# Shaping a minibinder for a DUF2508 protein

A phenylalanine sits on a helix of the target, a DUF2508 domain-containing protein from Bacillota, with hydrophobic and acidic side chains nearby. A 77-residue minibinder is modelled against this surface. All structures and binding outcomes here come from computation, not experiment.

Target sequence: MNKRKQNKYSMLTEGEKLLLAIQEIQTRLICARQGFEAATDEALVDSYIFEITALQKKYDFFLKTAKEMGLTMPFRKIG

Starting binder: PPSDADRIRDAIDDIETAAFLLSQVAEILPSLVRQLEQLGGGPDAPRKLRVYARQGRFARQLRERAEELLERAARAV

Structure prediction before any mutation:
Amino acid sequence: MNKRKQNKYSMLTEGEKLLLAIQEIQTRLICARQGFEAATDEALVDSYIFEITALQKKYDFFLKTAKEMGLTMPFRKIG
Amino acid sequence: PPSDADRIRDAIDDIETAAFLLSQVAEILPSLVRQLEQLGGGPDAPRKLRVYARQGRFARQLRERAEELLERAARAV
């Protein structure tokens, strides 16, 4: 019926989608760090610290997941 | 049980994460020094010092986490 991929995102492997999500987290980390450095108020600094900490934890989790999937990605029986 | 290759890969990941954290510390600290050099004695100086102190404590936390990761990697190999 429709074997065509209607959405470029849906054509990506599960691993490729995860790598894109990791890149998004990295971008958000860069922006949050910039806000952290520019903050002129303690409450705003705290807000960026919480954001950076949460993003770092999510990044670590997704990296672990991507590593596990890298053993199942098209790395031909890496062993 | 995890293989030797798995343990080595995990240790490399820990080292890479530690390097990333330390690079953030290396960026935060010079920024703090520049801000302290520009502080002056204006009415906002006490508030700015509290901001800088909190930023400094965060950099310390990043360094401490990096040290934990490096120690963990050393034990894995």

Target residues are always marked "target"; all others belong to the binder. Each design alters the template, meaning the best binder so far, and its substitutions carry forward only where stated.

## Helix 2 and the surface around target F36

Problem: What do R50M and F58S, both on helix 2, do to the starting binder?

Solution: Predicted affinity decreases sharply. In the template, R50 forms a salt bridge with target E42, and F58 nestles against target F36, I49 and I52. Methionine lacks the charge and serine the bulk for these roles, and the model finds no reliable pose.

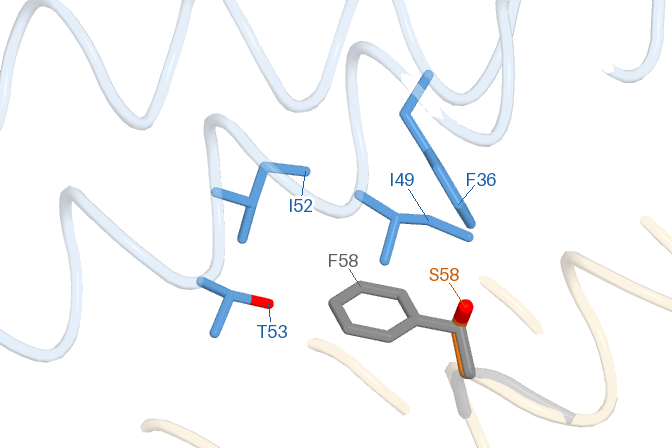
F58S overlaid on the template's pose near target F36, I49 and I52, with the old side chain gray, the new one orange and target residues blue. Each close-up shows one of several predicted models, with close polar atoms joined by dashes; the text counts only contacts that most of the models share.

Problem: What if F58S comes with Q24K on helix 1?

Solution: The pair is predicted to weaken binding. Q24 only grazes target Q56, so the lost aromatic ring is the likelier cause, though the new pose is uncertain.

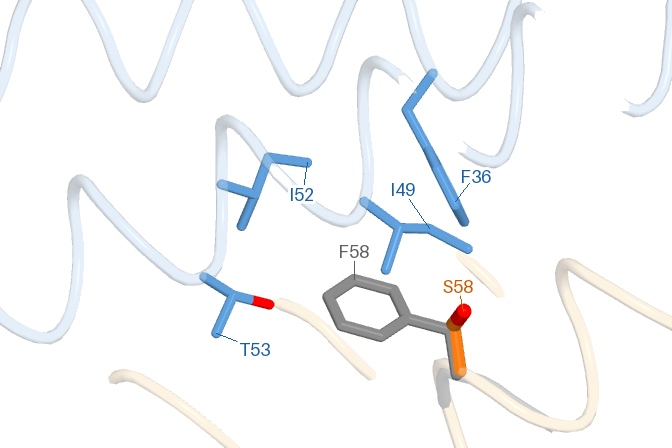
F58S overlaid on the template's pose beside target F36, I49 and I52.

Problem: How do R47K and R54W fare on helix 2?

Solution: Predicted affinity decreases. R47 hydrogen-bonds to the backbone of target T40, while R54 pairs with target E42 and D46 and lies along target V45 and I49. Tryptophan cannot replace those salt bridges, which may explain why no dependable pose emerges.

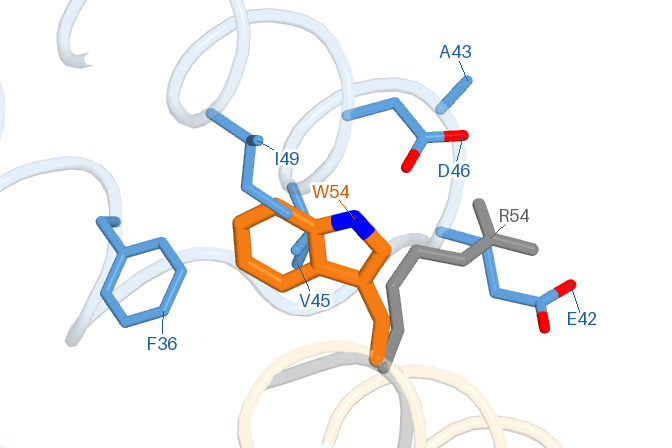
R54W overlaid on the template's pose near target E42, V45, D46 and I49.

Problem: What follows from D10E on helix 1 and Q55V on helix 2?

Solution: By the model, this design is far less likely to bind, and its placement is unclear. D10 pairs with target K67; Q55 touches target F36 and V45 and hydrogen-bonds to the former's backbone. Glutamate keeps the charge, but valine's side chain cannot make that hydrogen bond.

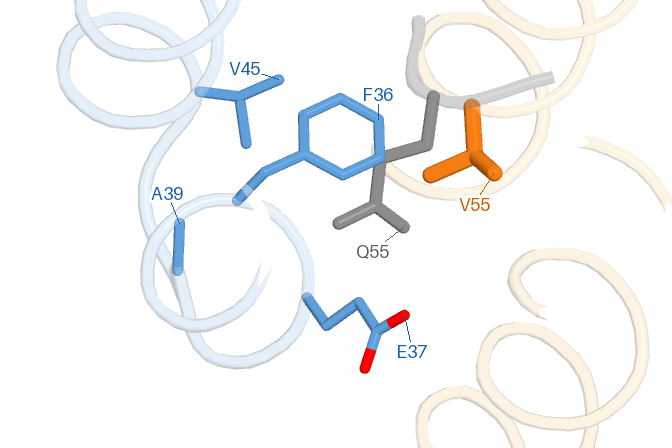
Q55V overlaid on the template's pose beside target F36 and V45.

Problem: How do L21H on helix 1 and V51Y on helix 2 compare with the template?

Solution: They are predicted to diminish binding. L21 brushes target Q56, and V51 rests against target D41 and E42. Tyrosine may be too large there, but no trustworthy pose shows it.

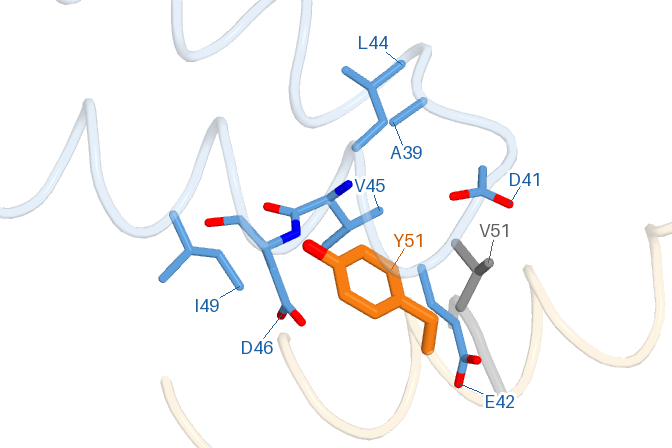
V51Y overlaid on the template's pose near target D41, E42 and V45.

Problem: What happens with T17A on helix 1 and Q55K?

Solution: Predicted affinity increases, and this design becomes the template. K55 keeps the packing against target F36 and V45, while its backbone hydrogen bonds extend from target F36 to target E37 and A39. Its ammonium group probably suits the carbonyls exposed where the target helix ends. A17 gives up a faint contact with target D60, and V51 gains one with target T40. Neither substitution is tested alone.

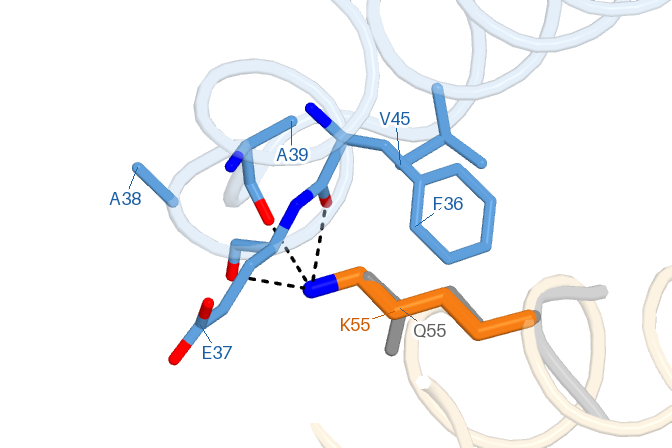
Q55K beside target F36, E37, A39 and V45.

## The middle of the interface and the loop at target T40

Problem: With A17 and K55 in place, what do E27Y on helix 1 and R57K on helix 2 do?

Solution: They are predicted to weaken binding. Position 27 trades a salt bridge with target R33 for packing against target R33 and E37. Position 57 has no lasting target contact before or after.

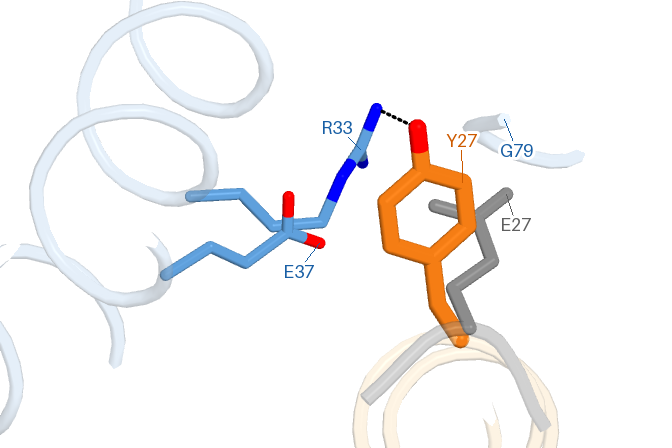
E27Y beside target R33 and E37.

Problem: What is the effect of E16L on helix 1 with V51R?

Solution: Predicted affinity decreases steeply, leaving no reliable pose. E16 has no steady partner, whereas V51 fits against target T40 and E42. Arginine might complement the nearby acid, but its length plausibly crowds this spot.

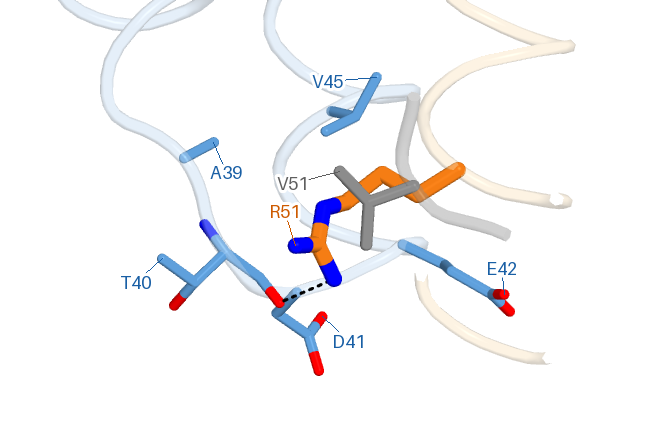
V51R near target T40, D41 and E42.

Problem: How does F20L on helix 1 fare with R47M?

Solution: Predicted affinity is essentially unchanged. Position 20 loses its contact with target L29, position 47 its hydrogen bond to the backbone of target T40, and E27 its salt bridge with target R33. D13 gains packing against target K67. The lost contacts seem dispensable or compensated, and the template stays.

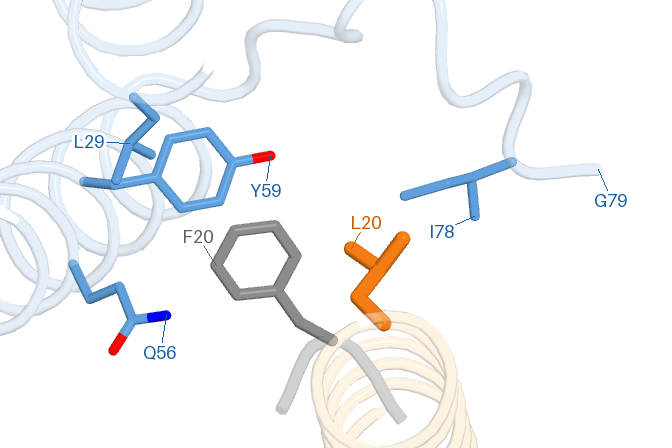
F20L near target L29, Q56 and Y59.

Problem: What if Q35R on helix 1 accompanies the reversal K55Q?

Solution: The design is less likely to bind, by the model. R35 loses glutamine's hydrogen bond to the backbone of target E37. Q55 still bonds to target F36 but misses target E37 and A39. Both substitutions remove backbone bonds, so either could be responsible.

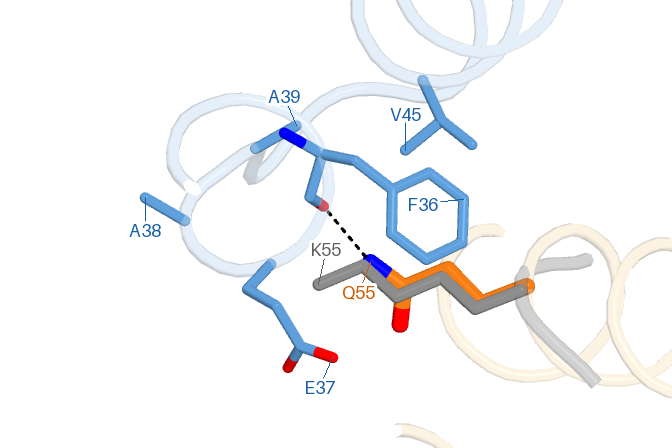
K55Q beside target F36, E37 and A39.

Problem: What do L21Y and R54D do together?

Solution: They are predicted to diminish binding. Y21 gains packing against target Q56 and a hydrogen bond to target D60. However, D54 gives up arginine's salt bridge with target D46 and its contacts with target V45 and I49, and puts negative charge near target E42. That cost probably outweighs the gains, although contacts also change elsewhere, including loss of the D13 salt bridge with target K67.

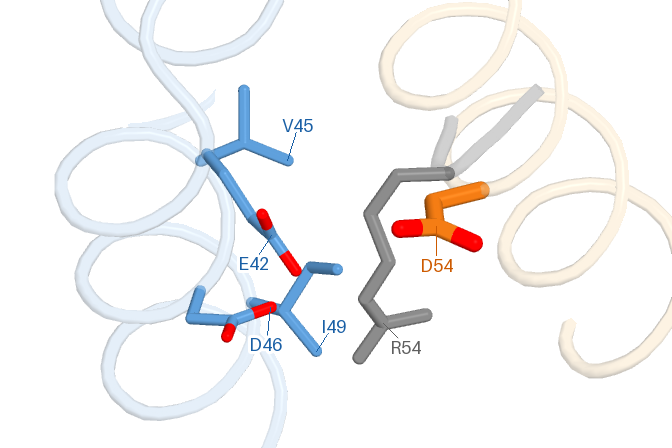
R54D among target E42, V45, D46 and I49.

## Both helices around target R33, F36 and E37

Problem: How does S31E on helix 1 combine with F58S?

Solution: Predicted affinity decreases greatly, and the model cannot place the binder with confidence. S31 hydrogen-bonds to target E37, which glutamate would probably repel, while F58S again removes the ring from the hydrophobic patch.

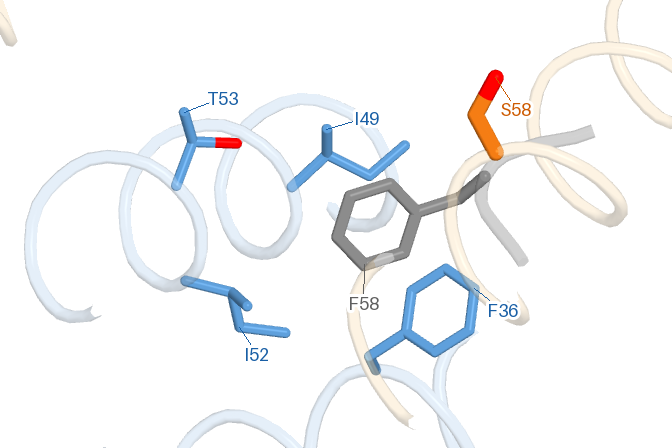
F58S facing target F36, I49 and I52.

Problem: What comes of L21H with F58Q?

Solution: The model rates this design far less likely to bind and gives no firm pose. L21 only skims target Q56. Glutamine is larger than serine, but its polar amide seems another poor substitute for a ring against target F36, I49 and I52.

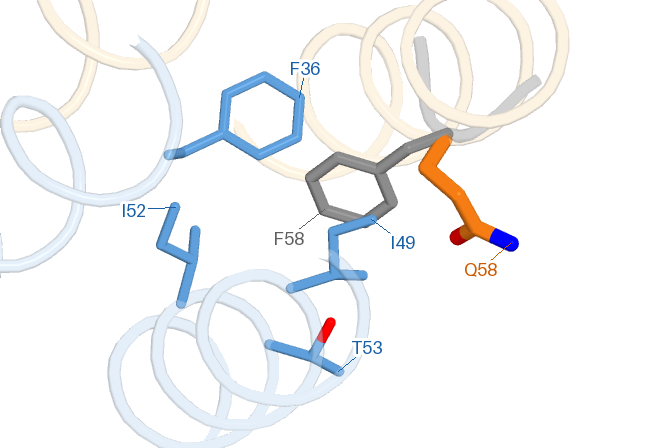
F58Q facing target F36, I49 and I52.

Problem: What do V51N and K55S, a helical turn apart, do?

Solution: They are predicted to weaken binding severely. Asparagine makes the contact with target T40 and E42 polar, and serine is probably too short to reach the backbone that K55 holds. The resulting pose is unresolved.

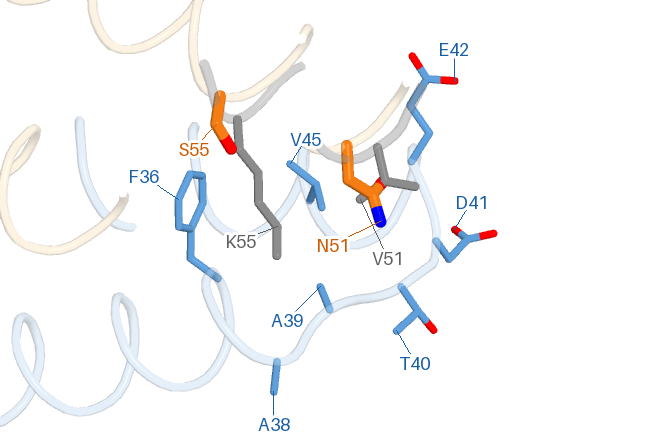
V51N and K55S overlaid on the template's pose near target F36, A39, T40 and E42.

Problem: How does E27Y fare alongside R50K?

Solution: Predicted affinity decreases. Y27 replaces the salt bridge to target R33 with packing and hydrogen-bonds to target E37; position 50 just grazes target E42 either way. The contacts do not fully explain this, since the F20L and R47M design loses the same bridge without penalty.

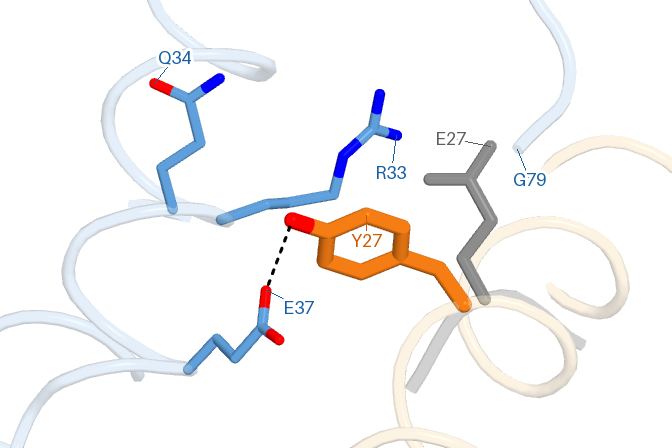
E27Y near target R33, Q34 and E37.

Problem: What happens when E27Y joins V51R?

Solution: This pair is predicted to diminish binding drastically, with no credible pose. The salt bridge to target R33 and valine's fit against target T40 and E42 are both at stake. Both V51R designs fall far, consistent with limited room at position 51.

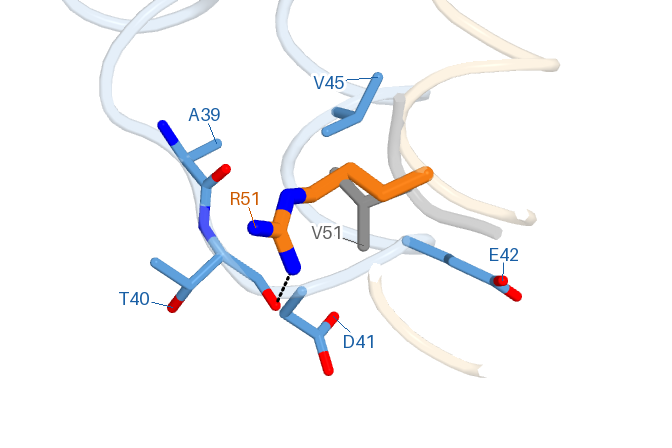
V51R beside target T40, E42 and V45.

## The surface around target K67

Problem: What do D13I on helix 1 and R65K on helix 2 do?

Solution: They are predicted to boost binding greatly, and this design becomes the template. Position 13 exchanges a salt bridge with target K67 for packing against target L63, A66, K67 and M73, suggesting that this patch suits a hydrophobic partner despite its lysine. K65 forms a salt bridge with target D60, where R65 has no steady contact.

The pose also shifts: R9 meets target L71 and T72, D10 leans on target K67, and E27 loses its bridge to target R33. The gain cannot be assigned to either substitution alone.

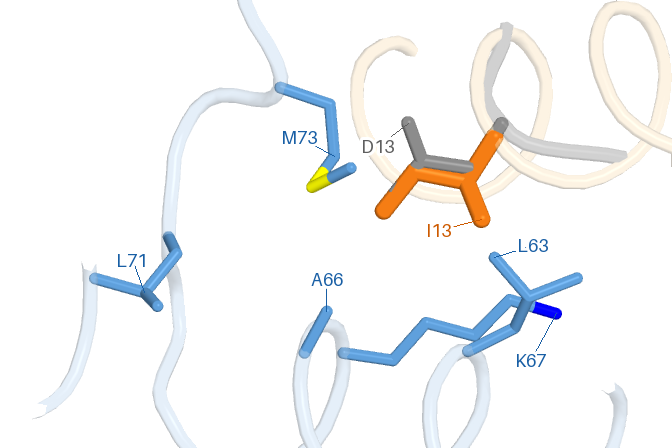
D13I near target L63, A66, K67 and M73, with the old binder overlaid on the new pose.

## The whole interface

The best design carries D13I, T17A, Q55K and R65K. Its predicted affinity is far above that of the starting binder, and its interface is modelled with confidence.

Final binder: PPSDADRIRDAIIDIEAAAFLLSQVAEILPSLVRQLEQLGGGPDAPRKLRVYARKGRFARQLREKAEELLERAARAV

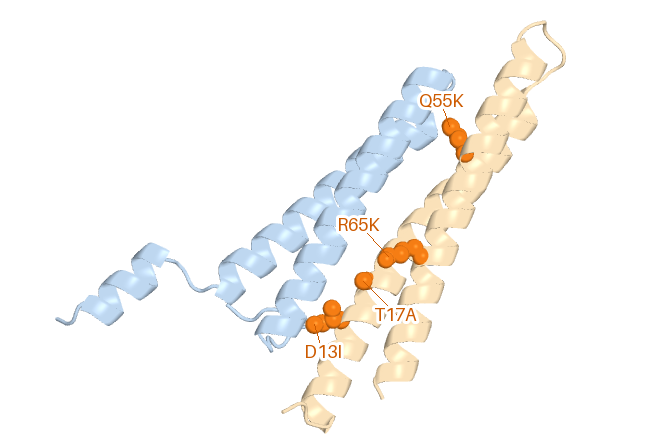
The final complex, with the target pale blue, the binder pale orange and side chains that differ from the start as orange spheres.

Because the substitutions come in pairs, each position's needs are inferred. On helix 2, the predictions favor an aromatic ring at 58 against target F36, I49 and I52, and lysine at 55 reaching the backbone of target F36, E37 and A39. They also favor arginine at 54 beside target D46 and compact valine at 51. Farther along the interface, they favor hydrophobic isoleucine at 13 against target L63, A66 and M73, together with lysine at 65 opposite target D60.

The predictions disfavor polar residues at 58, valine or serine at 55, aspartate or tryptophan at 54, bulky or polar replacements at 51, and tyrosine at 27. Overall, they favor a binder that covers both hydrophobic patches and offers positive side chains to the target's acids and exposed backbone carbonyls.